The target is a DUF5412 family protein from Bacillales, or possibly one domain of it: MSIQAGYNKYFFTFNDDEGEFYKGPVNSPTDKYTANAYYMPYGGAAGGVKLWVEISYKDEDDQTKTVYYSEANSNFSMKWTNEATLHIKNEEPRFPKSNRSIKLNVENEIYHDRGLACQSWLMKSEYETCYQK

The starting minibinder is: MNIFMRIILKILKNSSLETVKEVLQPFEEYFFEVLEEFEENGYYYKKKNKDDDDEKIITFEELQELSSFRKQLLVLLFKKQKADDSEEEKKKKQ

The target site includes a strand surface bearing Phe21, Tyr22, Tyr39 and Val49, a glycine-rich loop, a loop from Ala72 to Ser74, and a stretch from Glu92 to Ser98. The binder faces it with helices 2 and 3. All structures and binding outcomes here come from computational prediction, with nothing measured experimentally. Each variant places replacements in the binder and is compared with the baseline, the best design so far.

Q: Hypothetically, would Phe32Pro/Ala83Glu make predicted binding worse or better?

A: Worse, with no reliable pose. Phe32 in helix 2 normally rests against target Glu92, Phe95 and Ser98, while Ala83 has no steady partner. Proline removes the ring and may distort the helix, though neither replacement is tested alone.

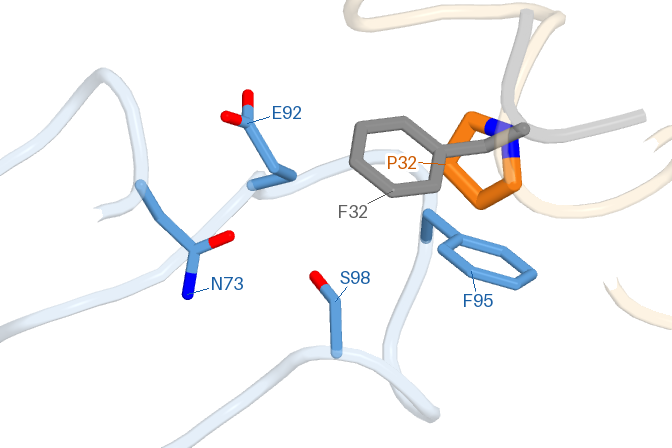
Phe32Pro overlaid on the baseline pose near target Glu92, Phe95 and Ser98, with the old side chain gray, the new one orange and target residues blue. Only one of the repeated predictions is pictured each time, with dashes for its possible hydrogen bonds; the text goes by what most predictions agree on, which may be fewer bonds.

Q: Is predicted binding enhanced by Phe32Tyr/Arg70Asp?

A: No, greatly diminished, and the placement is uncertain. Tyrosine keeps a ring at 32. Aspartate, however, reverses the charge of helix 3's Arg70, which hydrogen-bonds to target Asn73 and the Ala72 backbone and pairs with Glu92. That reversal is the likelier cause.

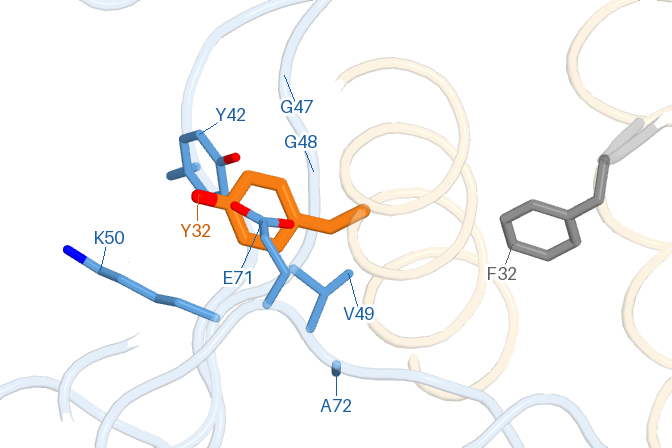
Phe32Tyr overlaid on the baseline pose, with target Tyr42, Val49 and Ala72.

Q: Say whether Gln81Glu raises predicted binding.

A: It does, and this becomes the baseline. Gln81 in helix 3 simply leans on target Tyr22, whereas glutamate hydrogen-bonds to it. A carboxylate is a good acceptor, and nearby target Lys23 may also favor its charge.

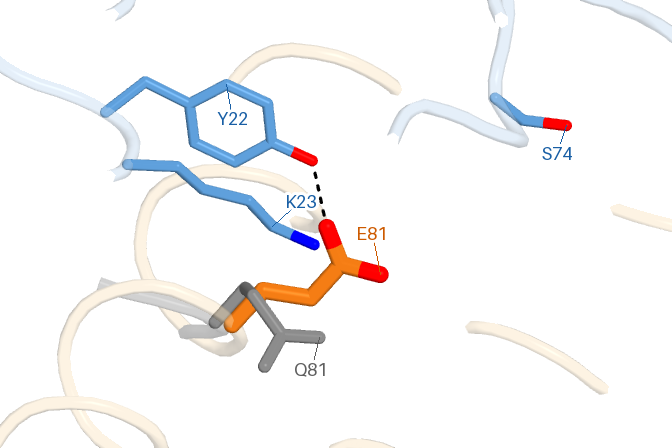
Gln81Glu with target Tyr22, Lys23 and Ser74.

Q: Should I expect Glu29Val/Phe78Leu to leave modelled binding intact, or change it?

A: Leave it about intact, so the baseline stays. Valine settles against target Arg94, which Glu29 only grazes. Leucine keeps Phe78's contacts with target Tyr22 and Tyr39 but loses Ala72. A smaller hydrophobic residue seems tolerable here, unless the two effects cancel.

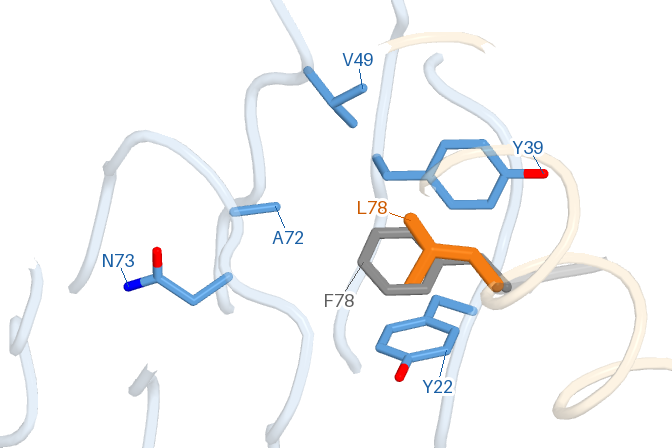
Phe78Leu with target Tyr22, Tyr39 and Ala72.

Q: Would Leu24Phe/Ser68Lys make the computed binding worse or better?

A: Worse. Both positions previously touch little; now Phe24 meets target Ser74 and Lys68 meets Ala45. Binder Lys71 loses target Val49, but the contacts do not clearly explain the decline.

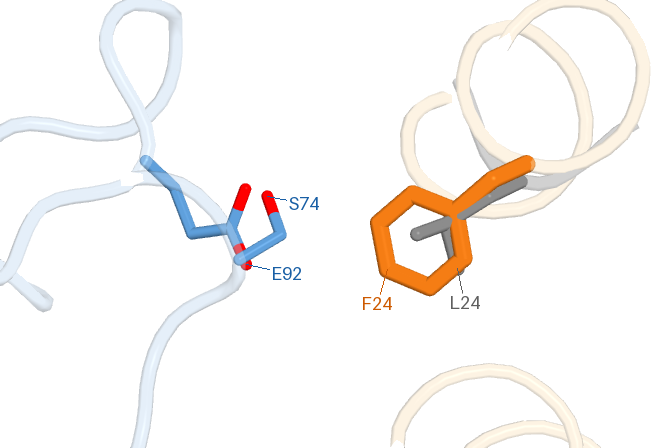
Leu24Phe with target Ser74 and Glu92.

Q: Is binding predicted to be enhanced by Glu28Ser?

A: No, diminished. Glu28 in helix 2 hydrogen-bonds to target Ser74 but sits near the like charge of Glu92. Serine removes that repulsion and bonds to Glu92, yet gives up Ser74. It may be too small to fill the space between them.

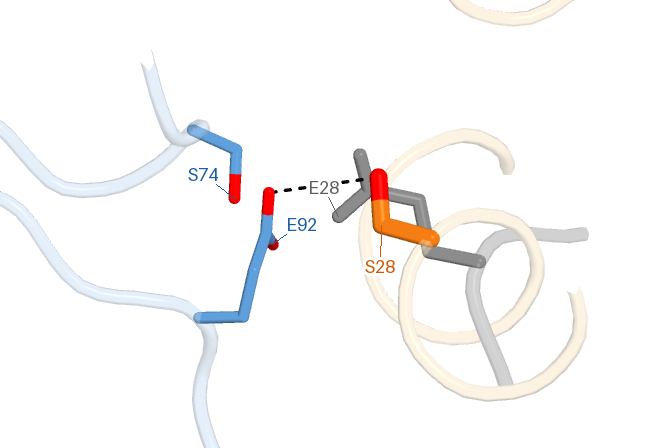
Glu28Ser with target Ser74 and Glu92.

Q: Say whether Phe78Arg/Lys82His raises modelled binding.

A: It doesn't; it lowers it sharply, leaving no dependable pose. In the baseline, Phe78 lies against target Tyr22, Tyr39 and Ala72, and Lys82 touches Phe21 and bonds to its backbone. Burying arginine's charge is probably costly, and the shorter histidine may add to the loss.

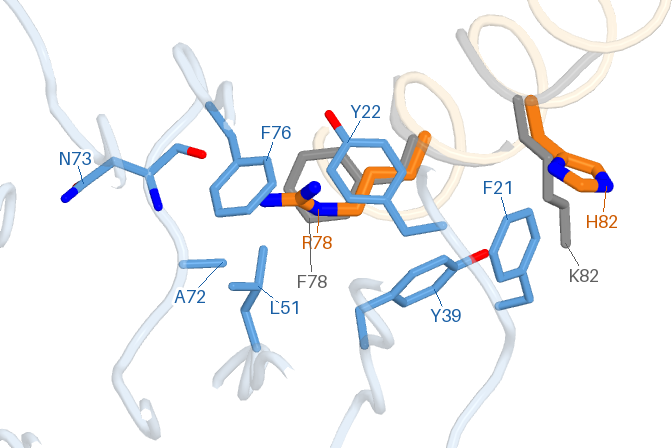
Phe78Arg/Lys82His overlaid on the baseline pose, with target Phe21, Tyr22 and Tyr39.

Q: Should I expect Leu74Asn/Lys82Leu to leave predicted binding intact, or change it?

A: Change it, much for the worse, with the binder's position unresolved. Asparagine puts a polar amide where Leu74 covers target Val49 and Ser74, and leucine cannot supply Lys82's hydrogen bond to the target Phe21 backbone. Either could be responsible.

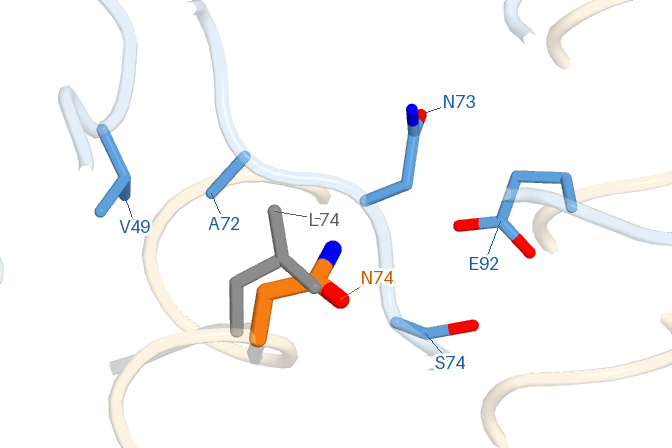
Leu74Asn overlaid on the baseline pose, with target Val49, Ala72 and Ser74.

Q: Hypothetically, would Phe4Glu/Glu28Ile make modelled binding worse or better?

A: Better, and both replacements carry forward. Position 4 in helix 1 has no steady target contact either way. Isoleucine presses against target Glu92 without repelling it, and has more bulk than serine. That plausibly outweighs losing the Ser74 bond and the salt bridges of binder Glu36 and Arg70, though Glu4 may contribute indirectly.

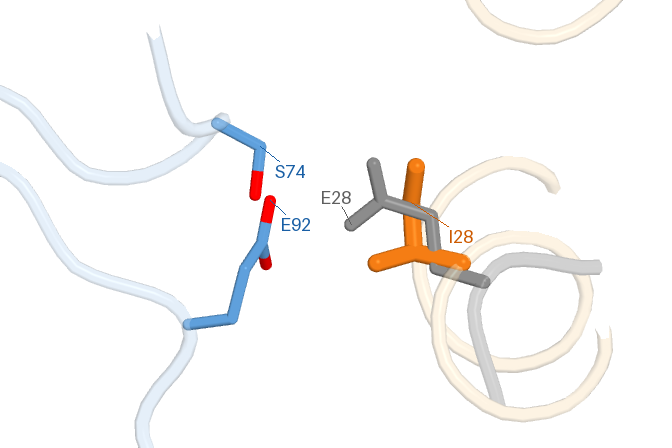
Glu28Ile with target Ser74 and Glu92.

Q: Is computed binding enhanced by Glu36Pro/Lys79Asn?

A: No, diminished. Asn79 hydrogen-bonds to target Tyr39, which lysine only brushes, and binder Lys82 gains a salt bridge to target Glu20. Pro36 loses glutamate's faint contact with target Lys97, and proline may cost more by disrupting helix 2.

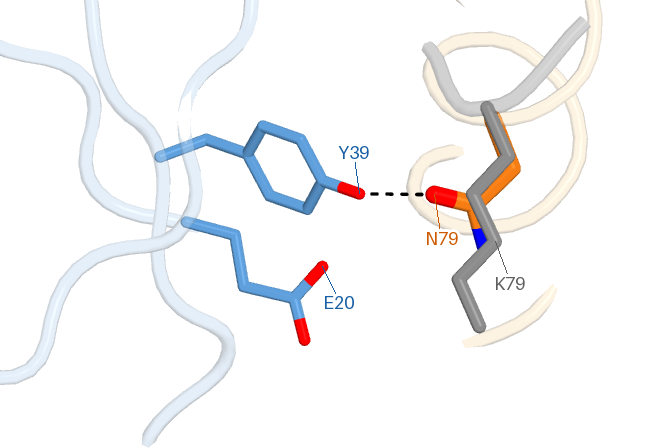
Lys79Asn with target Glu20 and Tyr39.

Q: Say whether Leu74Ile/Glu81Trp raises predicted binding.

A: It doesn't; it lowers it greatly, and no trustworthy pose emerges. Isoleucine reshapes the side chain over target Val49 and Ser74, while tryptophan puts a large ring in place of the carboxylate bonded to target Tyr22. This variant cannot separate their effects.

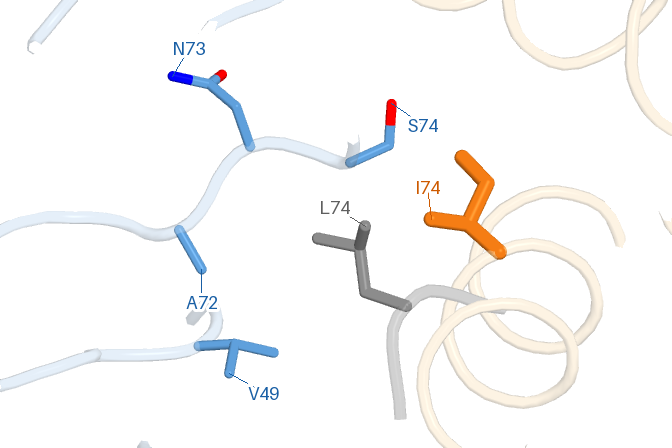
Leu74Ile overlaid on the baseline pose, with target Val49, Ala72 and Ser74.

Q: Should I expect Ile28Asn/Ser67Thr to leave computed binding intact, or change it?

A: Change it, for the better, giving a new baseline. Asparagine turns a simple contact with target Glu92 into a hydrogen bond, while threonine loses Ser67's bond to the target Gly47 backbone. Binder Glu36, Arg70 and Asp85 form salt bridges with target Lys97, Glu92 and Lys23 respectively. A neutral donor larger than serine seems to suit 28, although the credit is shared.

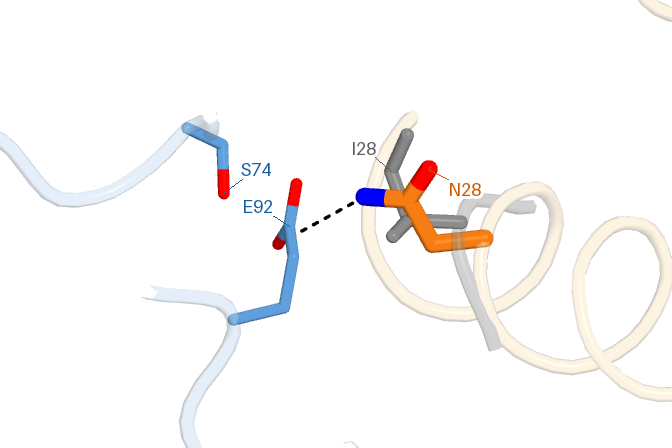
Ile28Asn with target Ser74 and Glu92.

Q: Would Glu36Trp/Ser68Lys make predicted binding worse or better?

A: Worse. Tryptophan still touches target Lys97 but forfeits Glu36's salt bridge, and Lys68 firms up a marginal contact with target Ala45. The lost charge pair may matter, but Lys68 also appears in an earlier weaker variant.

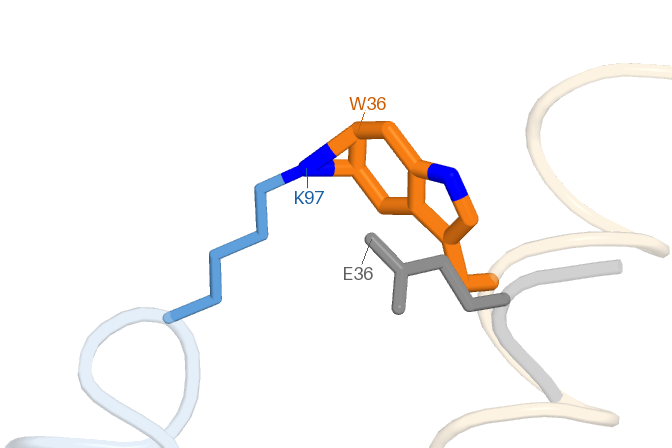
Glu36Trp with target Lys97.

Q: Is modelled binding enhanced by Leu74Ile alone?

A: No, essentially unaltered, so leucine stays. Isoleucine keeps target Val49 and lets go of Ser74, while binder Phe78 gains target Leu51. This tolerance points to Trp81 as the trouble in Leu74Ile/Glu81Trp, although the baseline has since changed.

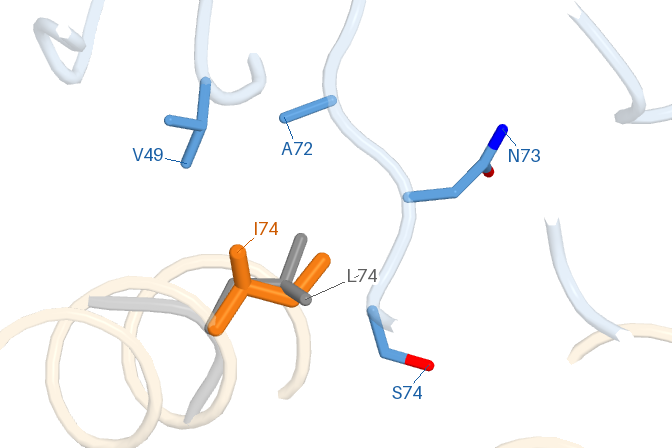
Leu74Ile with target Val49, Ala72 and Ser74.

Q: Say whether Glu29Lys/Phe32Tyr raises computed binding.

A: It does, and the pair joins the baseline. Lysine lies along target Arg94, giving up Glu29's salt bridge there and its contact with Phe95. Tyrosine keeps target Phe95 and Ser98 but leaves Glu92, and binder Arg70 loses its bridge to Glu92. Binder Gln25 now bonds to target Ser74 and touches Pro93, so helix 2 may sit more favorably. Tyr32 is evidently acceptable, supporting the earlier suspicion of Asp70.

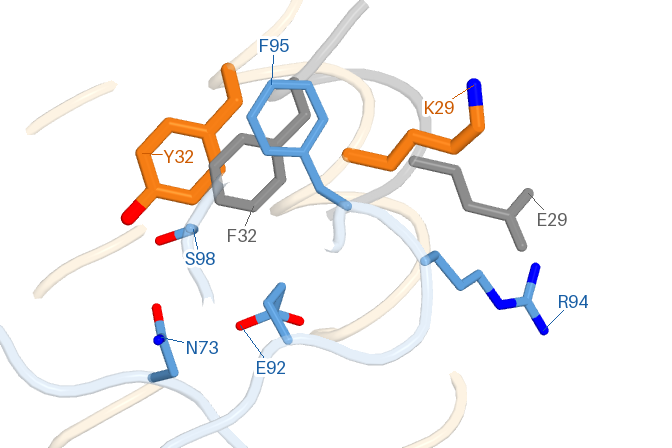
Glu29Lys/Phe32Tyr with target Arg94, Phe95 and Ser98.

Q: Should I expect Glu81Arg to leave predicted binding intact, or change it?

A: Change it, greatly for the worse. Arginine still bonds to target Tyr22 and even reaches the Ser74 backbone, but binder Leu24 and Gln25 lose their hold on Ser74. The long side chain may displace them, and it brings positive charge near target Lys23.

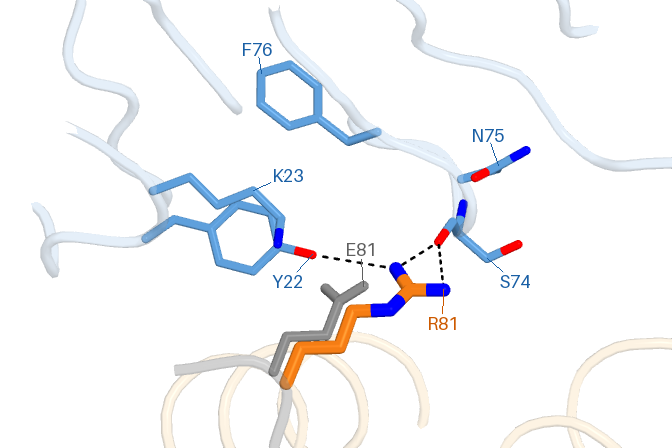
Glu81Arg with target Tyr22, Lys23 and Ser74.

Q: Hypothetically, would Asn28Asp make modelled binding worse or better?

A: Much worse. The shape hardly changes, but the hydrogen bond to target Glu92 gives way to two neighboring negative charges, and binder Gln25 loses target Ser74 and Pro93. Repulsion is the likely cause.

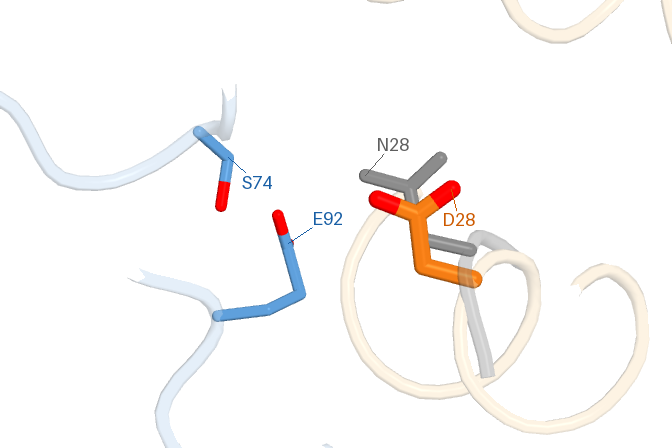
Asn28Asp with target Ser74 and Glu92.

Q: Is predicted binding enhanced by Tyr32Leu/Phe78Trp?

A: No, greatly diminished. Leucine keeps target Phe95 and trades Ser98 for Glu92, while binder Glu36 loses Phe95. Tryptophan retains Phe78's partners, adding target Val49 and a hydrogen bond to Tyr22. The contacts offer no clear explanation; crowding at 78 or the missing ring at 32 could be responsible.

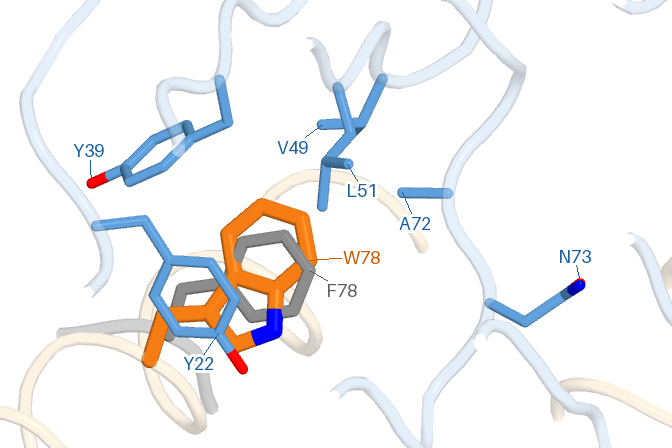
Phe78Trp with target Tyr22, Tyr39, Val49 and Leu51.

The best design overall carries Phe4Glu/Glu28Asn/Glu29Lys/Phe32Tyr/Ser67Thr/Gln81Glu. It is predicted to bind far better than the start, with a confidently modelled interface.

Its sequence is: MNIEMRIILKILKNSSLETVKEVLQPFNKYFYEVLEEFEENGYYYKKKNKDDDDEKIITFEELQELTSFRKQLLVLLFKKEKADDSEEEKKKKQ

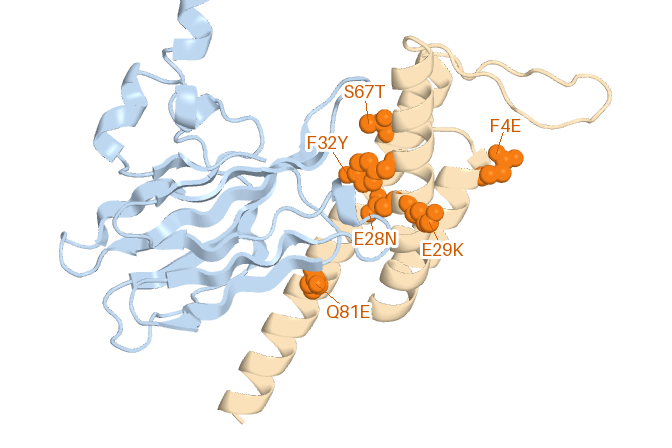
The final complex, with the target pale blue, the binder pale orange and side chains that differ from the start as orange spheres.

On helix 3, the predictions favor a hydrophobic core: leucine or isoleucine at 74 against target Val49, and phenylalanine, or perhaps leucine, at 78 against target Tyr22 and Tyr39. Glutamate at 81 bonds to target Tyr22, while the best design keeps Arg70, Lys71 and Lys82 bonded to the target backbone. On helix 2, they favor asparagine at 28 facing target Glu92, an aromatic ring at 32 on Phe95, and glutamate at 36 beside Lys97, with Gln25 reaching target Ser74.

The clearest predicted liabilities are aspartate or serine at 28 and arginine at 81. Evidence from paired replacements also argues against proline in helix 2, an acid at 70, lysine at 68, polar or charged residues at 74 and 78, tryptophan at 78 or 81, and giving up Lys82.